The target was a VaFE repeat-containing surface-anchored protein from Actinomycetes, and the sequence used may represent a single domain of it. The binding site lay across several strands and neighbouring loops, with exposed hydrophobic side chains next to charged ones.

Target sequence: MTSKKVEPKNPVIKTKASLDGDQVKAGAKVVDTVSYEDLIPGKEYTLSAQLINKADESVVGEGSAKFTPEQASGSTKVEIVVNDSVKGVVESAVAFETLTSAVVDKDGNEVSEETKIA

The binder was a nanobody (VHH) of 122 residues, starting from this sequence: QVQLVESGGGSAQPGGSLRLSCAVSGSLSNLFRLGWFRQAPGKQRELVARIFTPDDFINYADSVKGRFTISRDNGWNTVYLQSNSLKPEDSAVYYCNVRDFLGTPSDYEDYWGQGTQVTVSS

Backbone model:
């Protein structure tokens, strides 16, 4: 009988983060699709996103989503809300995403506090 | 201990070309974008070109559009500036810059190289 060896995890997230200016105005809701790899199925993760104006690199919106993947790889969505303070239309923006978990670290070990995954 | 080392500067004739390189080393948290800035004597430092890591989007200053091209290697360890059709007004110290997010975009660090001189004869 061979012992089960826990392989190191190398979680990554990727996004198609570009947004047209017509989509980015005060109060708009923008849905970003984020693909992931090498997550632990059945464990809860939090995806946080901030929308950044490329012209001045200011944060113009934010969103977060919790999800529990059924498979190690897949995709999920996060809704980003553009700040009410934004004037006019942001012509070009990009979403910056981070992934955390309050239950596991990147290697699948149990944790007791929010831990950066990717 | 992030280091940026520019190379490829020097002298050129009007209409000539130079290729600038910037080697990025050290540990970055969340590299957001890389760029080239320049500063001529008596002037403020200005953006020349930058590329955003999430989507490879590129900004150029109006003064260099169509003449300069920014590019990078696959690992974001090197950023290049191909500077064609050089003019005397392109003479400046060119600086490589990276913006690294230290958690959130409002908590960031800018790293600068020491600069490389570009001189276009008049």

Residues are numbered sequentially along each chain, not by an antibody scheme. Every statement about binding is a prediction drawn from a modelled interface, with neither structures nor outcomes measured.

In the starting model, the binder's Asn30 and Phe32 in CDR1, Pro54 in CDR2, and Phe101 and Pro105 in CDR3 covered a hydrophobic patch formed by target Ile52, Val94 and Phe96. Beside it, the binder's Arg33, Arg50 and Arg99 formed salt bridges with target Glu57, and its Asp55 paired with target Lys54. Each variant was made from the best design so far, called the baseline, and compared with it.

## Variant 1: positions 32 and 99

Valine in place of Phe32 in CDR1, together with glutamate in place of Arg99 in CDR3, gave a large predicted loss. Phe32 had rested against target Ile52, Glu57 and Val94, and Arg99 had paired with the same glutamate. The variant could not be placed reliably on the target. Reduced hydrophobic coverage and repulsion between glutamates were both plausible causes, but their effects could not be separated.

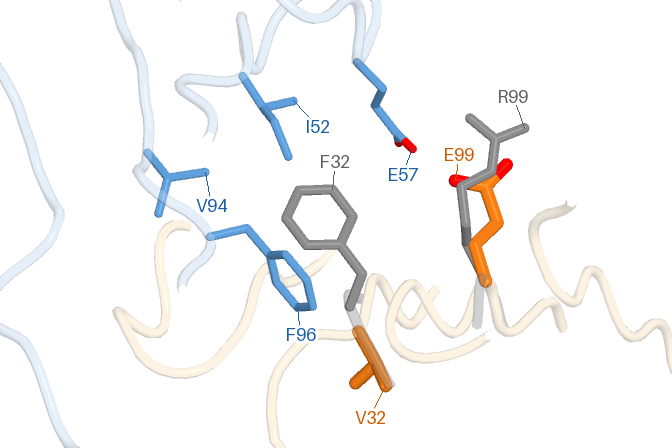
Valine in place of Phe32 and glutamate in place of Arg99, laid onto the baseline pose, with old side chains gray, new ones orange, and target Ile52, Glu57, Val94 and Phe96 blue. Throughout, dashed lines are the polar contacts of just the one model drawn; only those that persist from model to model count as bonds in the text.

## Variant 2: position 55

With threonine in place of Asp55 in CDR2, the modelled interface deteriorated sharply. The aspartate had formed a salt bridge with target Lys54 and a hydrogen bond with target Ser18, and without it no dependable pose emerged. Threonine can form hydrogen bonds but is uncharged and branched, so the charge or shape of aspartate probably mattered here.

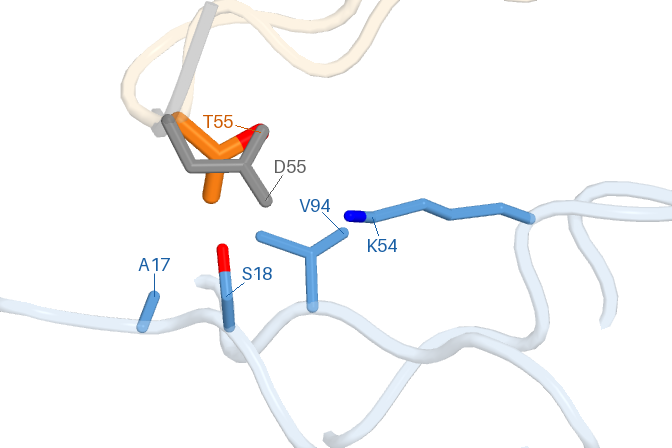
Threonine in place of Asp55, laid onto the baseline pose near target Ala17, Ser18, Lys54 and Val94.

## Variant 3: positions 30 and 99

Serine in place of Asn30 in CDR1, combined with glutamate in place of Arg99, produced a large predicted loss. Asn30 had lain against target Phe96 and Arg99 against target Glu57, but the variant's position was too uncertain to assign new contacts. The charge reversal shared with variant 1 was the natural suspect, although it was never tested alone.

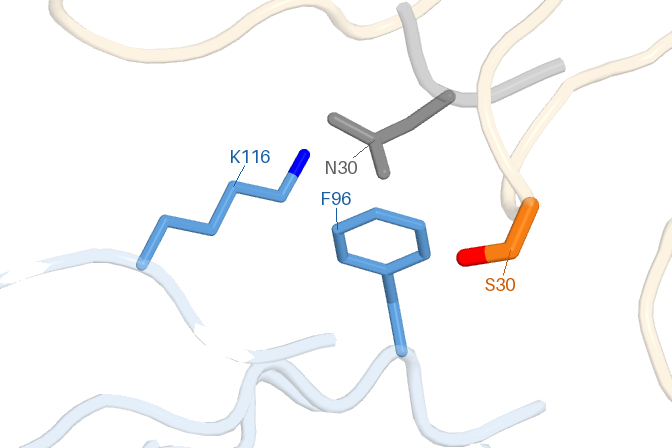
Serine in place of Asn30, laid onto the baseline pose near target Phe96 and Lys116.

## Variant 4: position 103

Histidine in place of Gly103 in CDR3 left the prediction essentially unchanged. Glycine had only grazed target Thr98, and histidine found no lasting partner. The added ring apparently contributed little, and it was not kept.

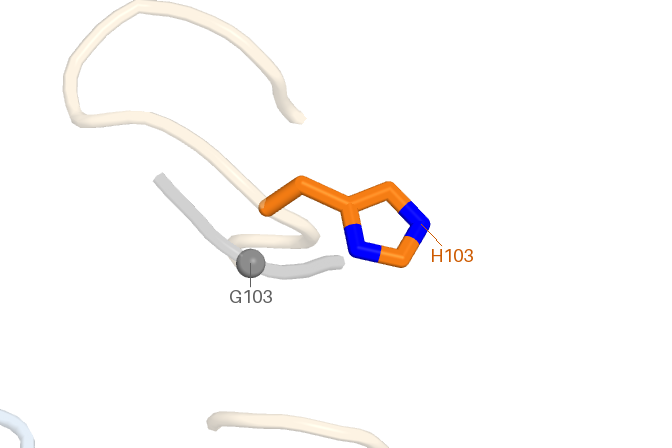
Histidine in place of Gly103, with no target residue near enough to be drawn.

## Variant 5: position 52

Tyrosine in place of Phe52 in CDR2 brought neither a predicted gain nor a loss. The phenylalanine had leaned on target Lys54 and Glu57, whereas tyrosine hydrogen-bonded to that glutamate. Meanwhile, binder Arg50 lost its hydrogen bonds to the backbone of target Lys54 and Ala55. The new bond may simply have offset what was given up, and the baseline stood.

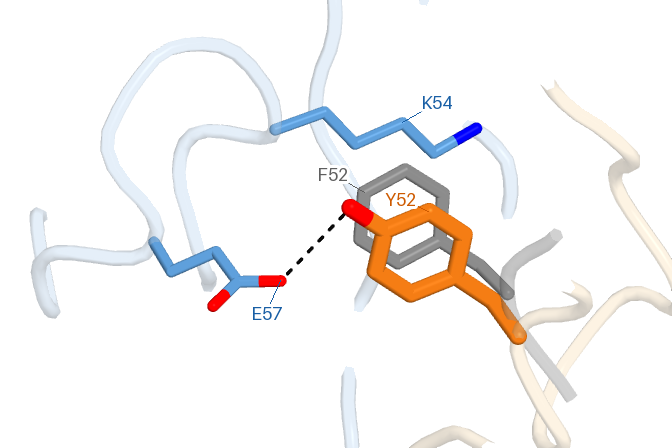
Tyrosine in place of Phe52, beside target Lys54 and Glu57.

## Variant 6: position 54

The modelled interface held level with aspartate in place of Pro54 in CDR2. Like proline, aspartate touched target Val94, and it added a salt bridge to target Lys54. Binder Phe57 reached target Ser92, but binder Asp55 lost its hydrogen bond to target Ser18. Another acid may have offered little to a lysine that already had a partner, and the substitution was set aside.

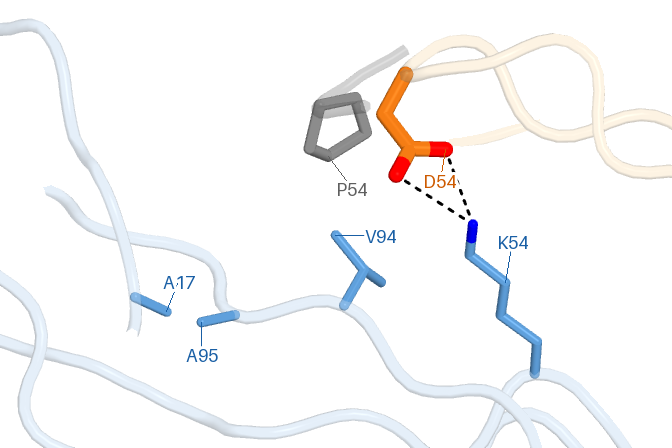
Aspartate in place of Pro54, with target Ala17, Lys54, Val94 and Ala95.

## Variant 7: position 50

Serine in place of Arg50 in CDR2 made no appreciable difference to the prediction. Arginine had hydrogen-bonded to the backbone of target Lys54 and Ala55 and paired with target Glu57, while serine made no persistent contact. A well-connected residue thus proved dispensable in the model, perhaps because binder Arg33 and Arg99 still balanced the glutamate's charge. The baseline kept its arginine.

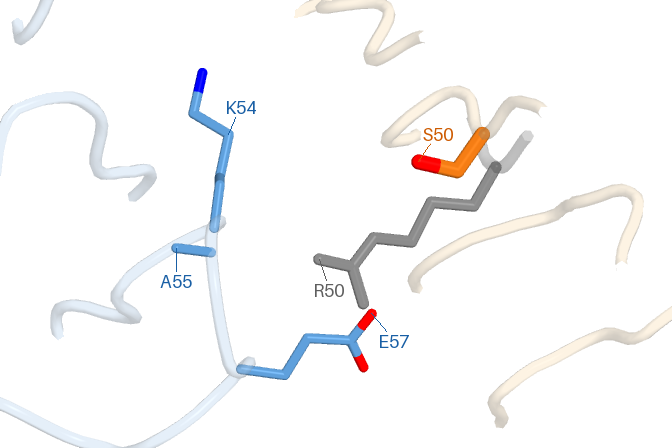
Serine in place of Arg50, with target Lys54, Ala55 and Glu57.

## Variant 8: positions 30 and 52

Tyrosine in place of Asn30 and isoleucine in place of Phe52 together caused a large predicted loss. The original residues had met target Phe96 and target Lys54 and Glu57, respectively, and the variant settled into no trustworthy pose. Tyrosine may have crowded CDR1, or isoleucine may have been a poor substitute for a flat ring, but neither idea could be confirmed.

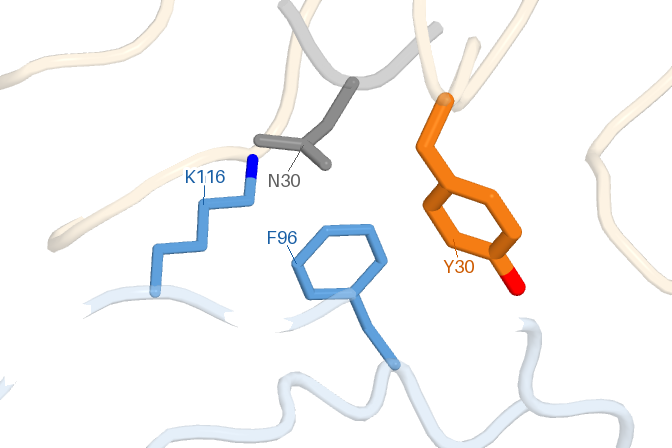
Tyrosine in place of Asn30, laid onto the baseline pose near target Phe96 and Lys116.

## Variant 9: positions 31 and 108

With isoleucine in place of Leu31 in CDR1 and phenylalanine in place of Tyr108 in CDR3, the modelled interface improved. Neither original residue had made a stable contact. Now Ile31 brushed target Phe96, and Phe108 packed against target Ile52. Elsewhere in CDR3, Phe101 gained contact with target Gln50 and Thr98, Ser106 met target Val59, and Pro105 left target Gln50.

Removing the tyrosine hydroxyl plausibly helped the ring settle on the hydrophobic patch, though the gain belonged to the pair. Both substitutions entered the baseline.

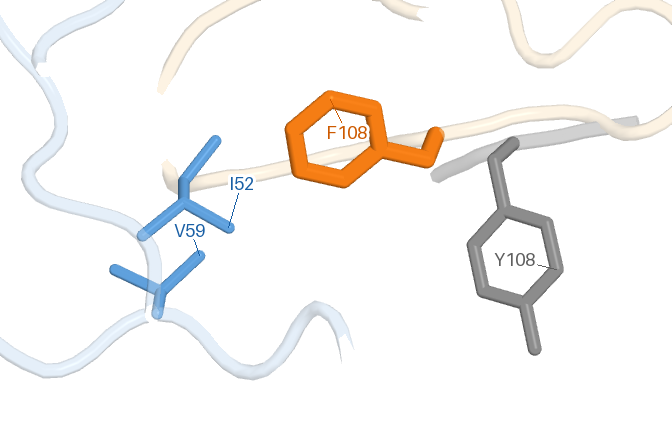
Phenylalanine in place of Tyr108, beside target Ile52 and Val59.

## Variant 10: position 54

Arginine in place of Pro54 yielded a predicted gain. In this baseline, proline had touched target Val94 and Phe96. Arginine preserved that packing, extended it to target Thr15, hydrogen-bonded to the backbone of target Ala95 and formed a salt bridge with target Glu97. Among other adjustments, binder Phe101 exchanged target Gln50 and Thr98 for Glu97.

Arginine's long stem can lie on a hydrophobic surface while its charged tip reaches polar groups beyond. That combination may explain why it helped where the short, acidic aspartate had not, and it was carried forward.

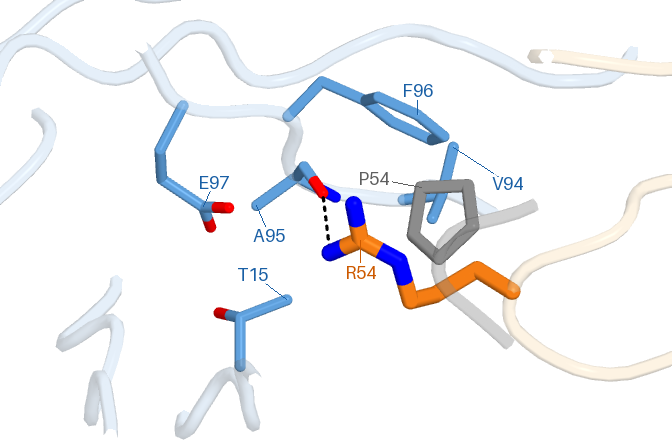
Arginine in place of Pro54, with target Thr15, Val94, Ala95, Phe96 and Glu97.

## Variant 11: position 101

Tyrosine in place of Phe101 in CDR3 improved the modelled interface. The ring still lay on target Phe96 and Glu97, but now also met target Ile52 and Gln50 and hydrogen-bonded to the latter. Binder Thr104 and Asp107 formed hydrogen bonds to the same glutamine, although some packing on target Val94 and Glu57 was lost.

A hydroxyl seemed to suit this position, where the hydrophobic patch bordered a polar side chain. The variant became the baseline.

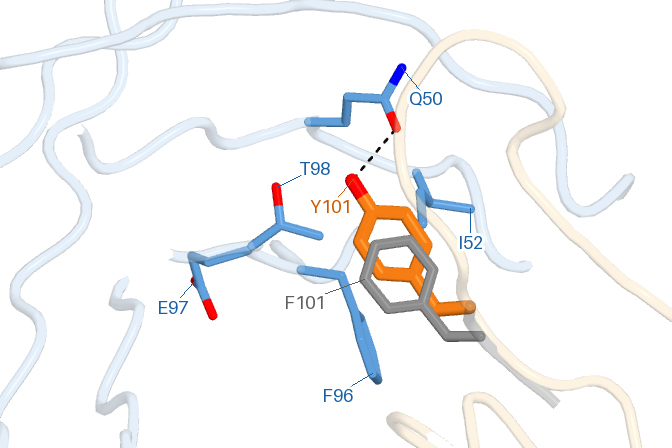
Tyrosine in place of Phe101, with target Gln50, Ile52, Phe96, Glu97 and Thr98.

## Variant 12: position 103

Isoleucine in place of Gly103 led to a large predicted loss. Glycine had made only glancing contact with target Gln50 and Thr98. Isoleucine reached target Lys116, but binder Tyr101 parted from target Glu97, and binder Thr104 lost its hydrogen bond to target Gln50. Since histidine had been tolerated in an earlier baseline, bulk alone was an incomplete explanation. Branching near the backbone, or less freedom in the now more engaged loop, may have been responsible.

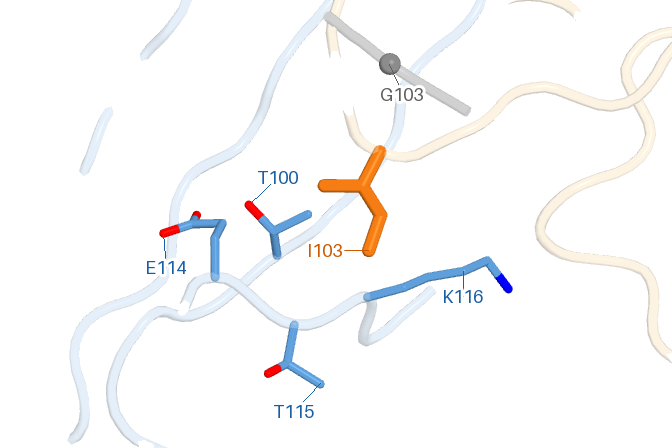
Isoleucine in place of Gly103, with the old binder laid onto the new pose near target Thr100, Glu114, Thr115 and Lys116.

## Variant 13: position 101

With serine in place of Tyr101, the modelled interface deteriorated greatly. Serine touched target Phe96 but gave up the ring's contacts with target Gln50, Ile52 and Glu97. The hydrogen bonds from CDR3 to that glutamine vanished, as did the bond from binder Arg54 to target Ala95, and new CDR1 contacts with target Lys116 did not compensate. A hydroxyl was apparently of little use without the ring that filled the space and positioned it.

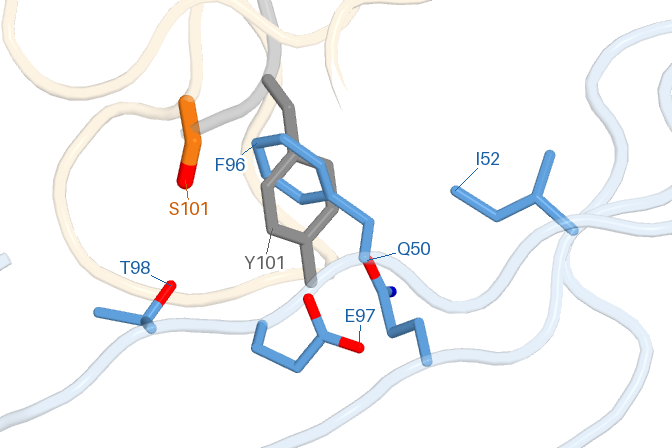
Serine in place of Tyr101, with target Gln50, Ile52, Phe96, Glu97 and Thr98.

## Variant 14: positions 32 and 104

Leucine in place of Phe32 in CDR1, along with arginine in place of Thr104 in CDR3, gave a predicted gain. Leucine maintained the phenylalanine's packing on target Ile52, Glu57 and Phe96. Arginine traded threonine's hydrogen bond to target Gln50 for a salt bridge with target Glu62. In addition, binder Arg50 and Phe52 regained packing on target Glu57, and binder Arg54 switched from packing against target Thr15 to hydrogen-bonding with it.

The new charge pair was an attractive explanation, but a better fit by leucine could also have contributed. Both substitutions were retained.

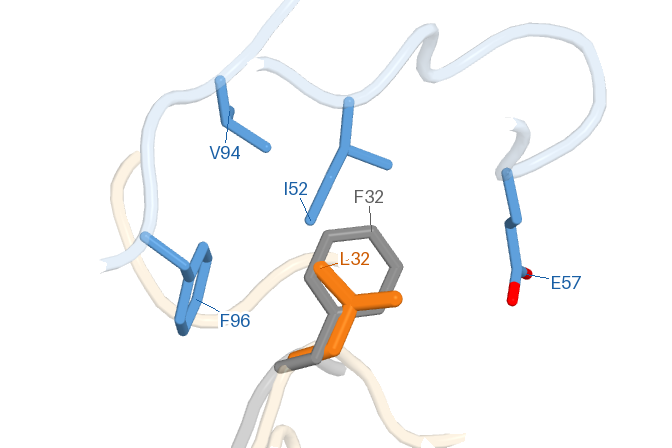
Leucine in place of Phe32, with target Ile52, Glu57, Val94 and Phe96.

## Variant 15: position 33

Glutamine in place of Arg33 in CDR1 resulted in a predicted loss. Glutamine still lay against target Glu57 but, being neutral, could not preserve the salt bridge. No other contacts changed, which suggested that positive charge mattered here more than it had at binder position 50 in the starting design.

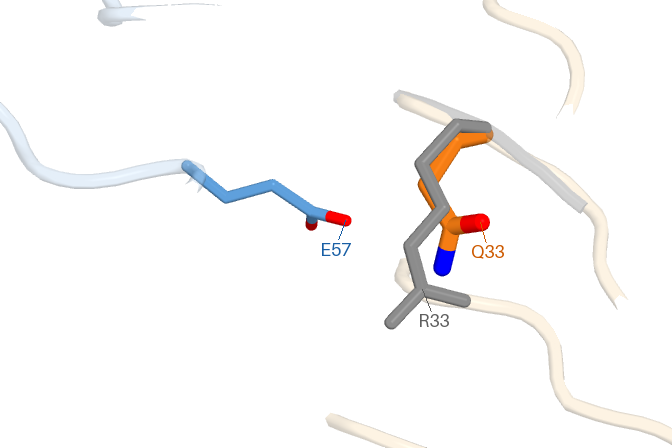
Glutamine in place of Arg33, beside target Glu57.

## Variant 16: positions 32 and 33

Isoleucine in place of Leu32 and leucine in place of Arg33 made the modelled interface deteriorate severely. Ile32 kept target Ile52 and Phe96 but lost target Glu57, which Leu33 touched without a salt bridge. The whole binder shifted: its Phe52 moved onto target Ile52 and Val94, its Asn30 left target Phe96 for Thr98, and its Arg50 lost the backbone hydrogen bonds. The missing charge probably contributed, as in variant 15, while isoleucine's share remained unknown.

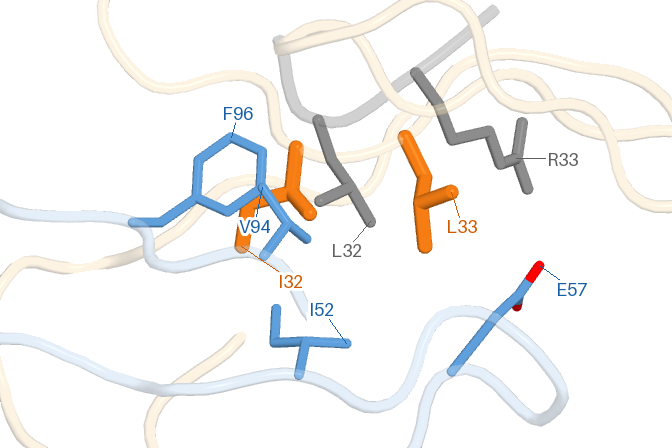
Isoleucine in place of Leu32 and leucine in place of Arg33, with target Ile52, Glu57, Val94 and Phe96.

## Variant 17: positions 53 and 101

Serine in place of Thr53 in CDR2, paired with phenylalanine in place of Tyr101, brought a predicted loss. Either residue at position 53 merely skimmed target Phe96. Phenylalanine stayed on target Gln50, Phe96 and Glu97, but lacked the hydrogen bond to the glutamine and the packing on target Ile52 and Thr98. Binder Asn30 also lost a hydrogen bond to the backbone of target Glu97. In light of variant 11, the missing hydroxyl was the likelier cause, though an effect of serine could not be excluded.

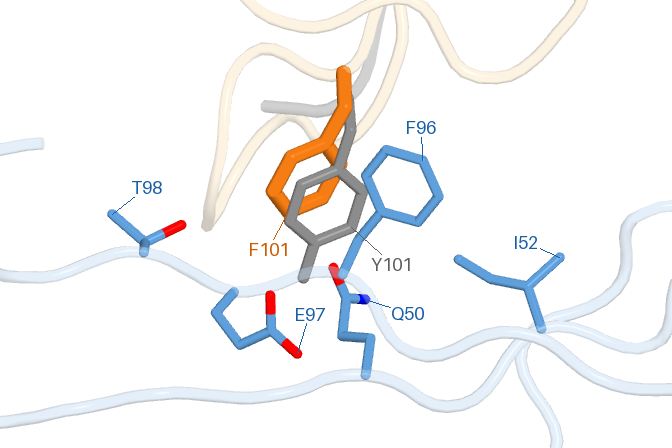
Phenylalanine in place of Tyr101, with target Gln50, Ile52, Phe96, Glu97 and Thr98.

## Variant 18: position 107

Leucine in place of Asp107 in CDR3 left the modelled interface about as good as before. Aspartate had hydrogen-bonded to target Gln50 and touched target Val59, and leucine packed against both. The binder's Asn30, Tyr101 and Phe108 lost some contact elsewhere. Added hydrophobic packing may have balanced these losses, and the aspartate stayed.

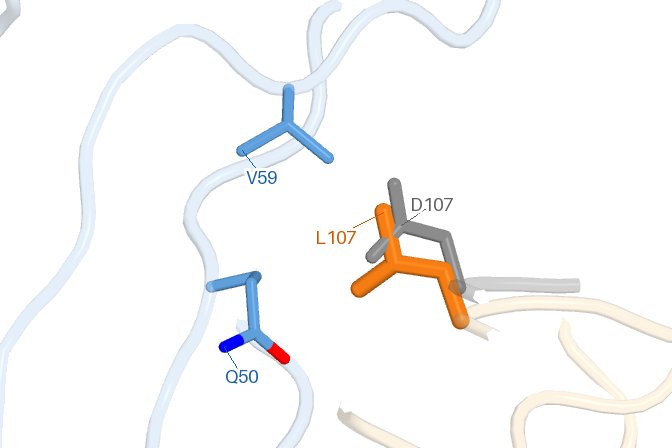
Leucine in place of Asp107, beside target Gln50 and Val59.

## Variant 19: position 54

Proline in place of Arg54, a return to the starting residue, caused a large predicted loss. Arginine's links to target Thr15, Ala95, Phe96 and Glu97 gave way to packing on target Val94 alone. The effects spread to other loops, as binder Leu32 left target Glu57 and binder Tyr101 lost its hydrogen bond to target Gln50. Arg54 therefore seemed to help hold the wider interface in position.

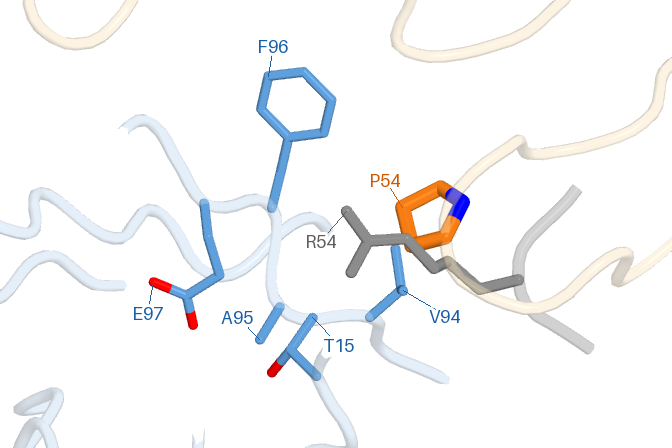
Proline in place of Arg54, with target Thr15, Val94, Ala95, Phe96 and Glu97.

## The resulting design and its lessons

The best design was variant 14, which had a confidently modelled interface and showed a large predicted gain over the start. It carried the new residues Ile31, Leu32, Arg54, Tyr101, Arg104 and Phe108.

Final sequence: QVQLVESGGGSAQPGGSLRLSCAVSGSLSNILRLGWFRQAPGKQRELVARIFTRDDFINYADSVKGRFTISRDNGWNTVYLQSNSLKPEDSAVYYCNVRDYLGRPSDFEDYWGQGTQVTVSS

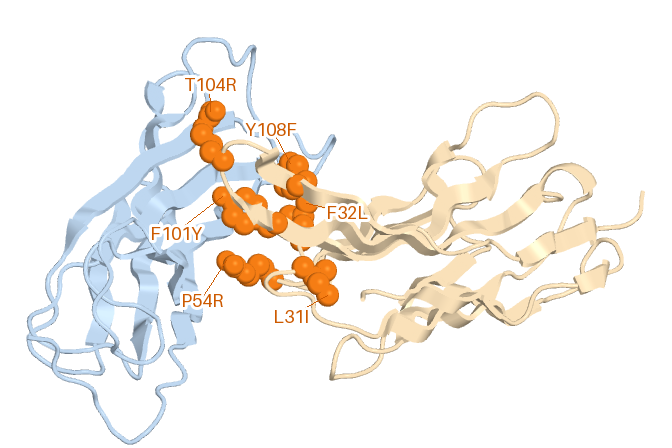
The whole final complex, with the target pale blue, the binder pale orange, and side chains that differ from the start shown as orange spheres.

The predictions favored a binder that covered target Ile52 and Phe96 with hydrophobic side chains and matched the polar groups around them. The clearest preferences were arginine at binder position 54, reaching target Ala95 and Glu97, and tyrosine at 101, combining ring packing with a hydrogen bond to target Gln50. At the target's charged loop, they favored binder Asp55 opposite target Lys54, and binder Arg33, probably with Arg99, opposite target Glu57. The binder's Ile31 with Phe108, and Leu32 with Arg104, were supported only as pairs. Serine at binder position 50, tyrosine at 52 and leucine at 107 were tolerated without benefit.

The predictions argued against removing the binder's charge at 33 or 55, shrinking the side chain at 101, restoring proline at 54 or placing isoleucine at 103. Glutamate at 99 and valine or isoleucine at 32 also appeared best avoided, although each was tested only alongside another substitution.